# A minibinder for a CENP-V/GFA domain-containing protein

The target, a CENP-V/GFA domain-containing protein from Aspergillaceae: MPYTGRCNCTSISITLPAQPERSVACHCLNCKKAGGGSFSINYFINQDDMTIEDPSQAMKIYHDPNTSSGNKIQRHFCSSCGSPLFTLSPKVPGKAYLKAALFDSVSKPESVFFGDKQEEWVSISTA

The starting design, a 71-residue minibinder: GKMSKKDLDLLSFKIGQLGFLIMHGGSKEDVESKKKEIEEFIKKHEKYKDDEEMKELKEFFEQLLENYKNQ

Co-folded model of the target and the binder:
Amino acid sequence: MPYTGRCNCTSISITLPAQPERSVACHCLNCKKAGGGSFSINYFINQDDMTIEDPSQAMKIYHDPNTSSGNKIQRHFCSSCGSPLFTLSPKVPGKAYLKAALFDSVSKPESVFFGDKQEEWVSISTA
Amino acid sequence: GKMSKKDLDLLSFKIGQLGFLIMHGGSKEDVESKKKEIEEFIKKHEKYKDDEEMKELKEFFEQLLENYKNQ
Repeated sequence: MPYTGRCNCTSISITLPAQPERSVACHCLNCKKAGGGSFSINYFINQDDMTIEDPSQAMKIYHDPNTSSGNKIQRHFCSSCGSPLFTLSPKVPGKAYLKAALFDSVSKPESVFFGDKQEEWVSISTA
Repeated sequence: GKMSKKDLDLLSFKIGQLGFLIMHGGSKEDVESKKKEIEEFIKKHEKYKDDEEMKELKEFFEQLLENYKNQ
């Protein structure tokens, strides 16, 4: 069953061949700032599995140099509504880290990264 | 024989976790721990070493490690 997500204004859609079985939660500060939440949920997918429809050419890239590793992250977002979409890195070729929040049904996270940045009042149940 | 789709998907996911740590600056301890987890998983499935998808995932894993060392 195809699995389709959309940015908030719906100008961009991203379709996968199926809902990924697994996701991860991330508490790094950059993810919190990018999405405006207390954590992000991400799918690890092949770039070739994403079918992107962006007829208005609303997708833009923020080249984020601000990581604790010094690695640059290419944050793709909708310039019309601000929705974060996915991130790429030259250190991880061929893969994308897709924001699960684009989808109505979100896969339960398998693991939590950067838990030292997790807010004390947040609990995440993992699979 | 052929490696199961479930085991291939799990290996791919573990390698994706390593990539995420490298991308976001996970500690050397966390990177090393995930690396060893992946190596152990591959060793347990050594009898499928000639499976084409297994080879592709191993090559990707090795590429990630090389990229990490070269920072």

At the start, the binder's helix 1 lay across a target surface that included Arg22, Ile73, Tyr97 and Phe113, while helix 3 met the target's Lys91, Val92 and Lys95. All structures here were computed, and every effect on binding is a prediction drawn from them rather than a measurement.

## Helix 1 and the following loop

Round 1 put alanine in place of the binder's Gly26, a loop residue that only grazed the target's Phe114. Engineered into the starting design, the substitution was predicted to roughly preserve binding. The new methyl group rested on Phe114, but the binder's Met23 lost contact with the target's Leu88, so a gain and a loss may have canceled. The starting design was kept.

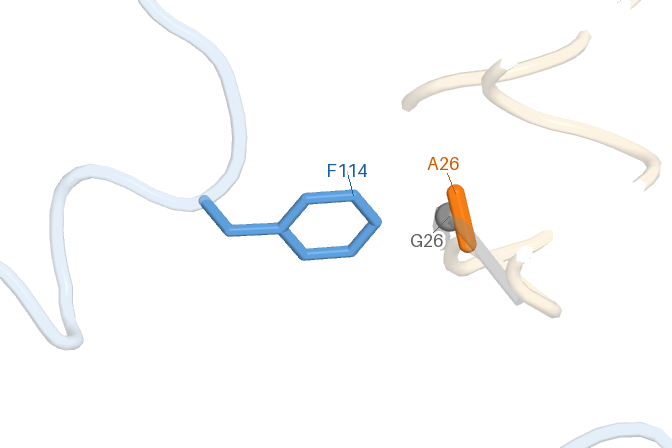
Alanine in place of the binder's Gly26 beside the target's Phe114, with the old residue in gray, the new one in orange and the target in blue. Throughout, dashed lines are the polar contacts of just the one model drawn; the discussion ignores those that don't recur across predictions.

Round 2 put tryptophan in place of Phe20, leucine in place of Met23, glutamate in place of Gly26 and tyrosine in place of Phe60. Phe20 had lain against the target's Cys26, Asn42, Tyr97 and Phe113, and Met23 against its Ile73, Leu88, Ser89 and Tyr97. Gly26 had been near the target's Phe114, and Phe60 on its Lys95. Predicted affinity went up, and this became the best design so far.

Trp20 kept the old contacts and also reached the target's Cys31 and Phe44, suggesting room for a larger ring. Leu23 met the target's Val92, Glu26 its Ser68, and Tyr60 hydrogen-bonded to the backbone of its Pro93. No single substitution could be credited from this round.

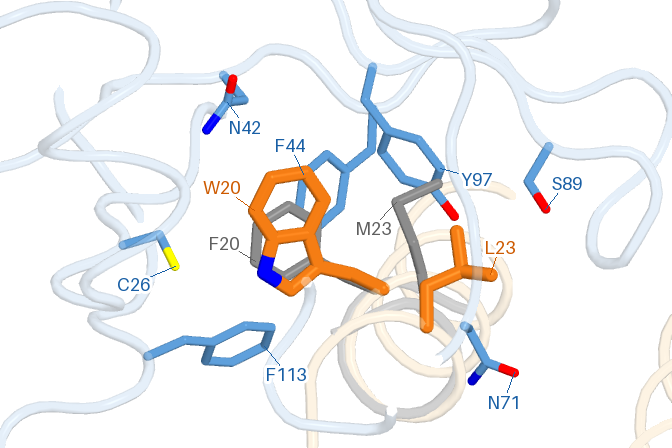
Leucine in place of Met23 and tryptophan in place of Phe20, with target residues including Phe44, Ser89, Tyr97 and Phe113.

Round 3 tried lysine in place of Phe13 and asparagine in place of Leu23. Phe13 had covered the target's Arg22, Val24, Phe44 and Glu110, and Leu23 its Ile73, Ser89 and Val92. In this variant, modeled recognition of the target was far poorer, and no reliable bound arrangement emerged. Making both hydrophobic side chains polar probably removed too much packing, and the pair was dropped.

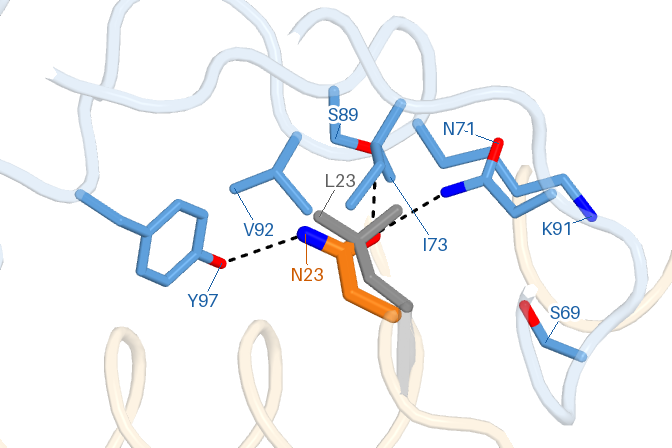
Asparagine in place of Leu23, with target residues including Ile73, Ser89, Val92 and Tyr97.

Round 4 put alanine in place of Glu26, which had leaned on the target's Ser68. The substitution appeared to leave predicted affinity higher, and it was carried forward. Ala26 sat on the target's Phe114, while the binder's His24 gained contact with the target's Cys28. Since alanine had been no better than glycine in round 1, the gain may have come from removing a long, charged side chain, or from the changed surroundings.

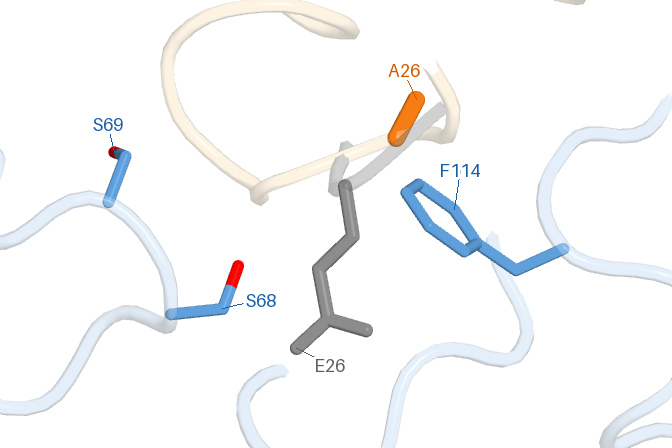
Alanine in place of Glu26, with the target's Ser68, Ser69 and Phe114.

Round 5 restored methionine in place of Leu23, which by then touched the target's Asn71, Ser89, Lys91, Val92 and Tyr97. In this binder, methionine reduced predicted binding, so leucine stayed. Met23 shifted toward the target's Ile73 and Thr87, and the binder's Gln17 lost its hydrogen bond to the target's Glu110. Compact, branched leucine probably seated the helix better than the longer, flexible chain.

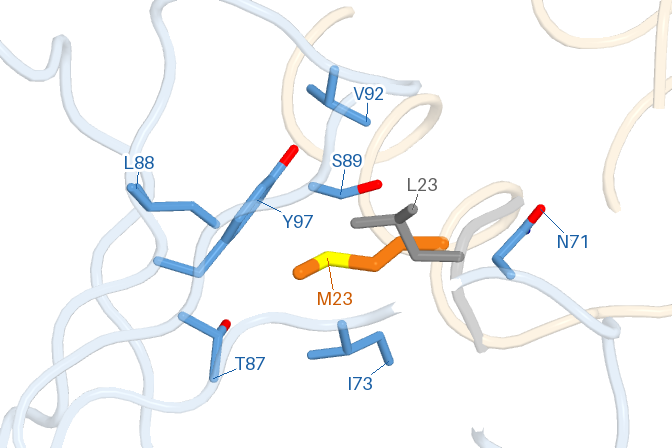
Methionine in place of Leu23, with target residues including Ile73, Thr87, Ser89 and Val92.

## The helix 1 face and its surroundings

Round 6 combined tyrosine in place of Phe13, on the target's patch around Val24 and Phe44, with aspartate in place of Leu64, which had rested on the target's Val92. Within the binder, the changes decreased predicted affinity and were not kept. Tyr13 retained the ring's contacts and added a hydrogen bond to the target's Glu110, but Asp64 hardly reached Val92. The binder's Trp20 and Tyr60 also lost hydrogen bonds. A charge beside valine was a plausible cause, though neither substitution was tested alone.

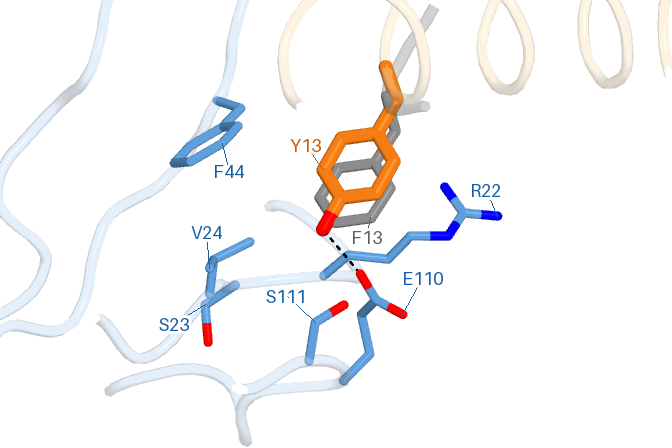
Tyrosine in place of Phe13, with target residues including Arg22, Val24, Phe44 and Glu110.

Round 7 put glutamate in place of Leu21, which had lain against the target's Phe113. Engineered into the best design so far, it loosened modeled binding and was set aside. Glu21 still touched Phe113, but the binder's Gln17, His24 and Ala26 lost contacts with the target's Glu110, Cys28 and Phe114, respectively. A carboxylate was probably a poorer partner than leucine for the aromatic ring.

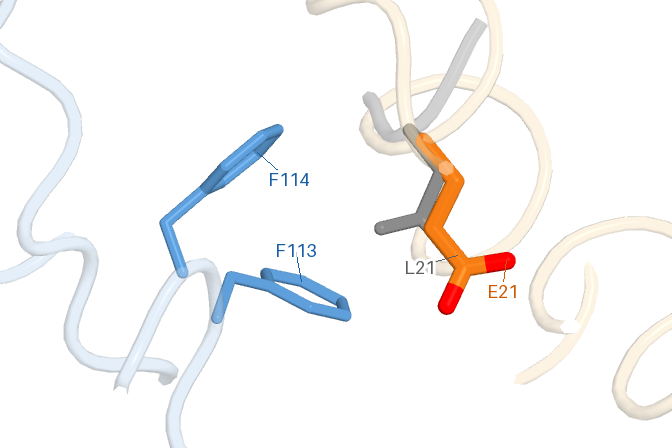
Glutamate in place of Leu21, with the target's Phe113 and Phe114.

Round 8 tried leucine in place of Ser12, which had hydrogen-bonded to the target's Lys95. Predicted affinity went down, and serine was retained. Leu12 gave up that bonding and settled on the target's Phe44, which the binder's Phe13 and Gln17 no longer touched. The bulkier side chain seemed to displace its neighbors as well as sacrifice a polar contact.

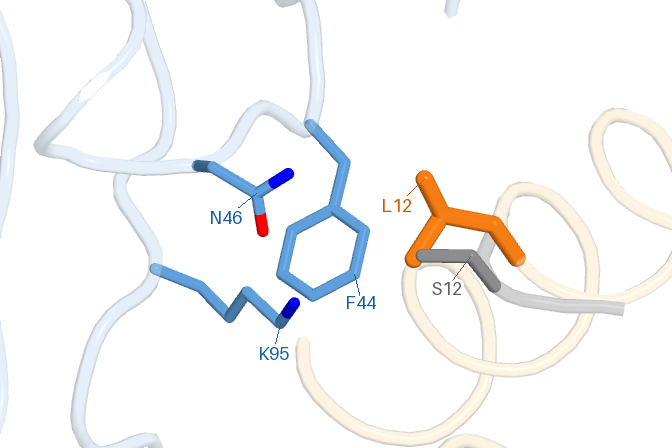
Leucine in place of Ser12, with the target's Phe44, Asn46 and Lys95.

Round 9 put tyrosine in place of Asp9, tyrosine in place of Trp20, histidine in place of Leu23 and valine in place of Leu64. Asp9 had skimmed the target's Arg22, Trp20 had filled the pocket between its Cys31 and Tyr97, and both leucines had touched its Val92. Modeled recognition of the target was much poorer, and the set was discarded.

Tyr20 hydrogen-bonded to the target's Asn42 but fell short of its Cys31, and His23 bonded to its Thr87 and Ser89 but left Val92. Tyr9 and Val64 made only glancing contact. The new hydrogen bonds apparently did not make up for the lost packing.

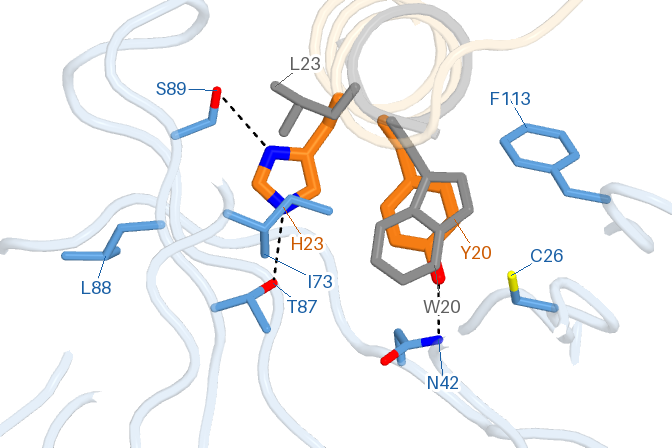
Tyrosine in place of Trp20 and histidine in place of Leu23, with target residues including Cys26, Asn42, Thr87 and Ser89.

Round 10 put lysine in place of Asp9, on the fringe of the target's Arg22. This seemed to leave predicted affinity about where it was, and aspartate stayed. Lys9 made no lasting contact with the target, which probably explained why reversing the charge mattered so little.

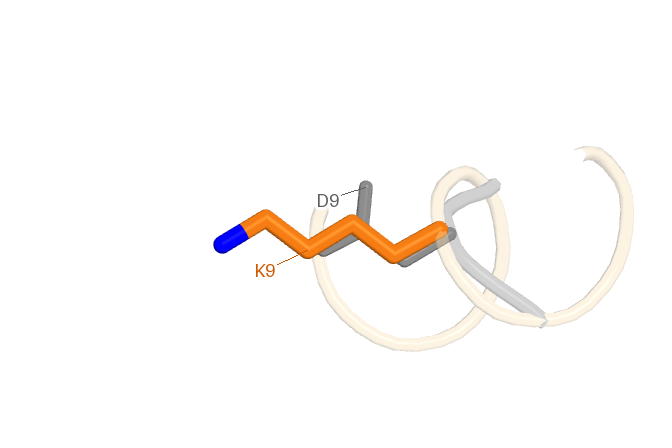
Lysine in place of Asp9, with no target residue near enough to be drawn.

Round 11 brought serine in place of Leu10, tyrosine in place of Phe13, phenylalanine in place of His24 and threonine in place of Gln71. Leu10 and Phe13 had shared the target's Arg22, His24 had touched its Cys28, Ile73 and Phe114, and Gln71 had brushed its Asn71 and Lys91. In this binder, the combination sharply reduced predicted binding and was not adopted.

Phe24 kept the histidine's contacts and added the target's Asn30, but Ser10 and Thr71 had no stable partners. Tyr13 again bonded to the target's Glu110, this time leaving its Arg22 and Val24. Uncovering that end of the site may have been costly.

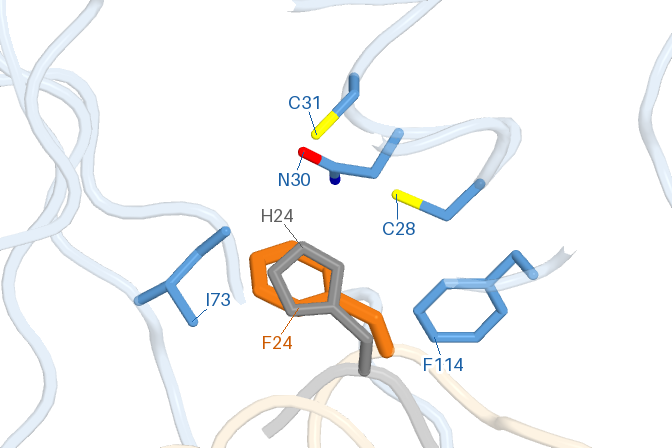
Phenylalanine in place of His24, with target residues including Cys28, Asn30, Ile73 and Phe114.

## Helix 3 and the target's Pro93 loop

Round 12 put tryptophan in place of Tyr60, which had lain on the target's Pro93 and Lys95 and hydrogen-bonded to the Pro93 backbone. Within the binder, the change greatly decreased predicted affinity and was dropped. Trp60 touched the target's Val92 and Lys95 but lost Pro93. The double ring may have been too bulky to sit against this loop.

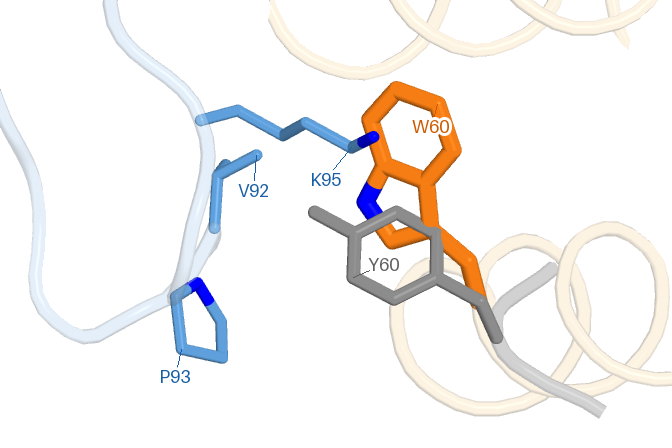
Tryptophan in place of Tyr60, with the target's Val92, Pro93 and Lys95.

Round 13 paired leucine in place of that same Tyr60 with tyrosine in place of Gln63, which had made no consistent target contact. Engineered into the best design so far, the pair tightened modeled binding, and both were carried forward. Leu60 kept the packing on the target's Pro93 and Lys95 without the hydrogen bond, and Tyr63 also settled on Pro93. Aromatic rings often pair well with proline, so fuller coverage of Pro93 was a likely reason, although the two effects were not separated.

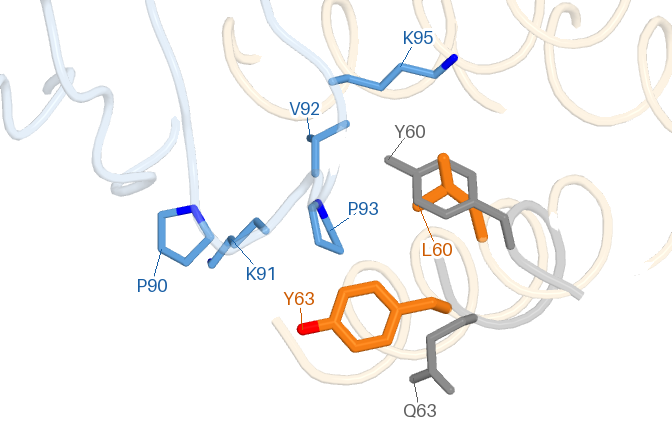
Leucine in place of Tyr60 and tyrosine in place of Gln63, with the target's Pro90 through Pro93 and Lys95.

## Both helices around the target's Lys95 and Tyr97

Round 14 put alanine in place of both Ser12 and Gly16, threonine in place of Ile22 and aspartate in place of Tyr63. Ser12 had bonded to the target's Lys95, the backbones of Gly16 and Ile22 to its Tyr97 and Asn71, and Tyr63 had covered its Pro93. Predicted affinity went down, and none was kept.

Ala16 and Thr22 preserved the backbone bonds, and Ala16 added contact with the target's Phe44 and Lys95. However, Ala12 could not form the serine's hydrogen bond and Asp63 left Pro93. Either loss could have contributed.

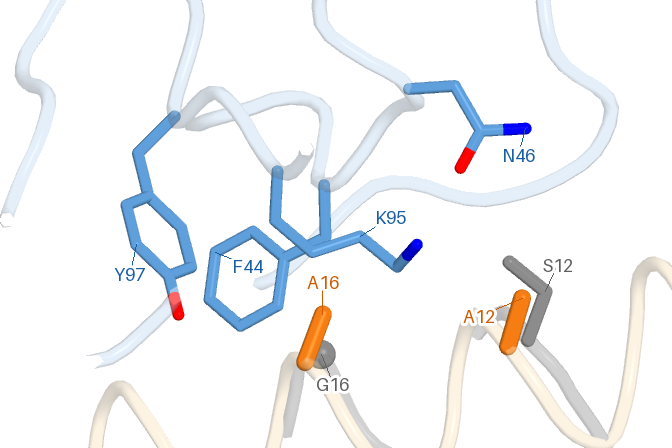
Alanines in place of Gly16 and Ser12, with the target's Phe44, Asn46, Lys95 and Tyr97.

Round 15 tried glutamine in place of Phe13, asparagine in place of Gly16, tyrosine in place of Leu21 and glutamine in place of Leu64. The old residues had met the target's Val24 patch, Tyr97, Phe113 and Val92, respectively. Modeled recognition was far poorer, with no dependable placement on the target, and the variant was abandoned. Lost hydrophobic packing or crowding at position 16 was plausible, but there were no contacts to distinguish them.

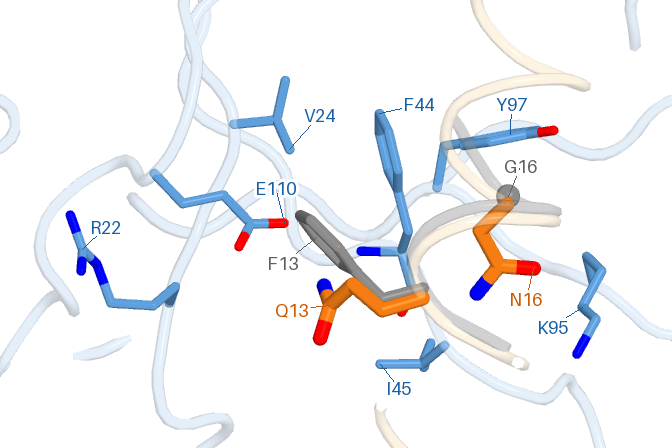
Glutamine in place of Phe13 and asparagine in place of Gly16, with target residues including Val24, Phe44, Lys95 and Tyr97.

Round 16 put glutamine in place of Ser12, tyrosine in place of Gln17, methionine in place of Leu60 and asparagine in place of Leu64. Ser12 had bonded to the target's Lys95 and Gln17 to its Glu110 and Ser111, while the leucines had covered its Val92, Pro93 and Lys95. The set appeared to leave predicted affinity much lower and was not kept.

Gln12 held Lys95 and added a bond to the backbone of the target's Phe44, and Asn64 still touched Val92. Tyr17, though, retained only the target's Phe113, and Met60 left Pro93. These losses probably outweighed the gains.

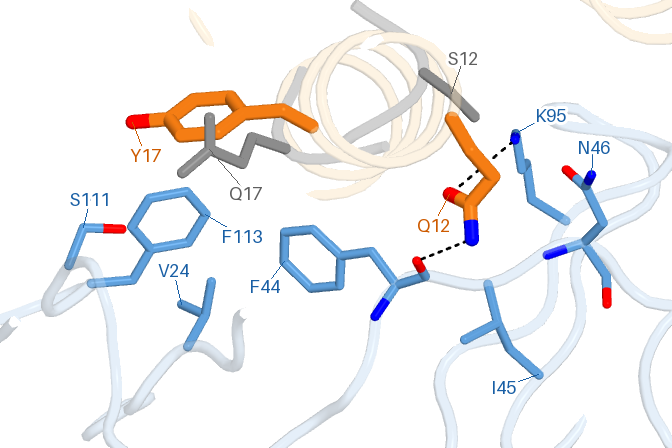
Tyrosine in place of Gln17 and glutamine in place of Ser12, with target residues including Phe44, Lys95, Ser111 and Phe113.

## The whole interface

The best design overall came from round 13: GKMSKKDLDLLSFKIGQLGWLILHGASKEDVESKKKEIEEFIKKHEKYKDDEEMKELKELFEYLLENYKNQ

It differed from the start by Trp20, Leu23, Ala26, Leu60 and Tyr63. Its predicted binding was far better, and its interface was modeled with confidence.

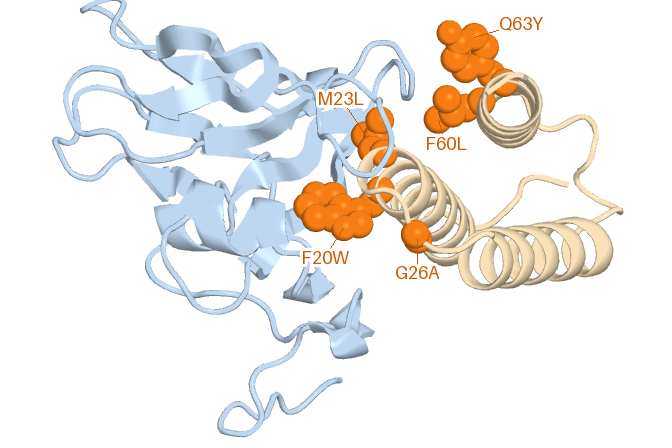
The whole final complex, with the target in pale blue, the binder in pale orange and side chains that differ from the start as orange spheres.

On helix 1, the predictions favored a large aromatic at binder position 20, between the target's Cys31, Phe44, Tyr97 and Phe113, with phenylalanine at 13 and leucines at 10, 21 and 23. They favored a small hydrogen-bonding residue at 12 for the target's Lys95, glutamine at 17 for its Glu110 and Ser111, and alanine over glutamate at 26. Gly16 and His24 stayed, and position 9 tolerated either charge. On helix 3, they favored leucines at 60 and 64 and tyrosine at 63, covering the target's Val92 and Pro93.

The preferences at 12, 21, 23 and 26 had support from single substitutions, while most others rested on combined changes. The predictions argued against tryptophan at 60, leucine at 12, charged or polar replacements for the hydrophobic contacts, and new hydrogen bonds gained at the expense of packing.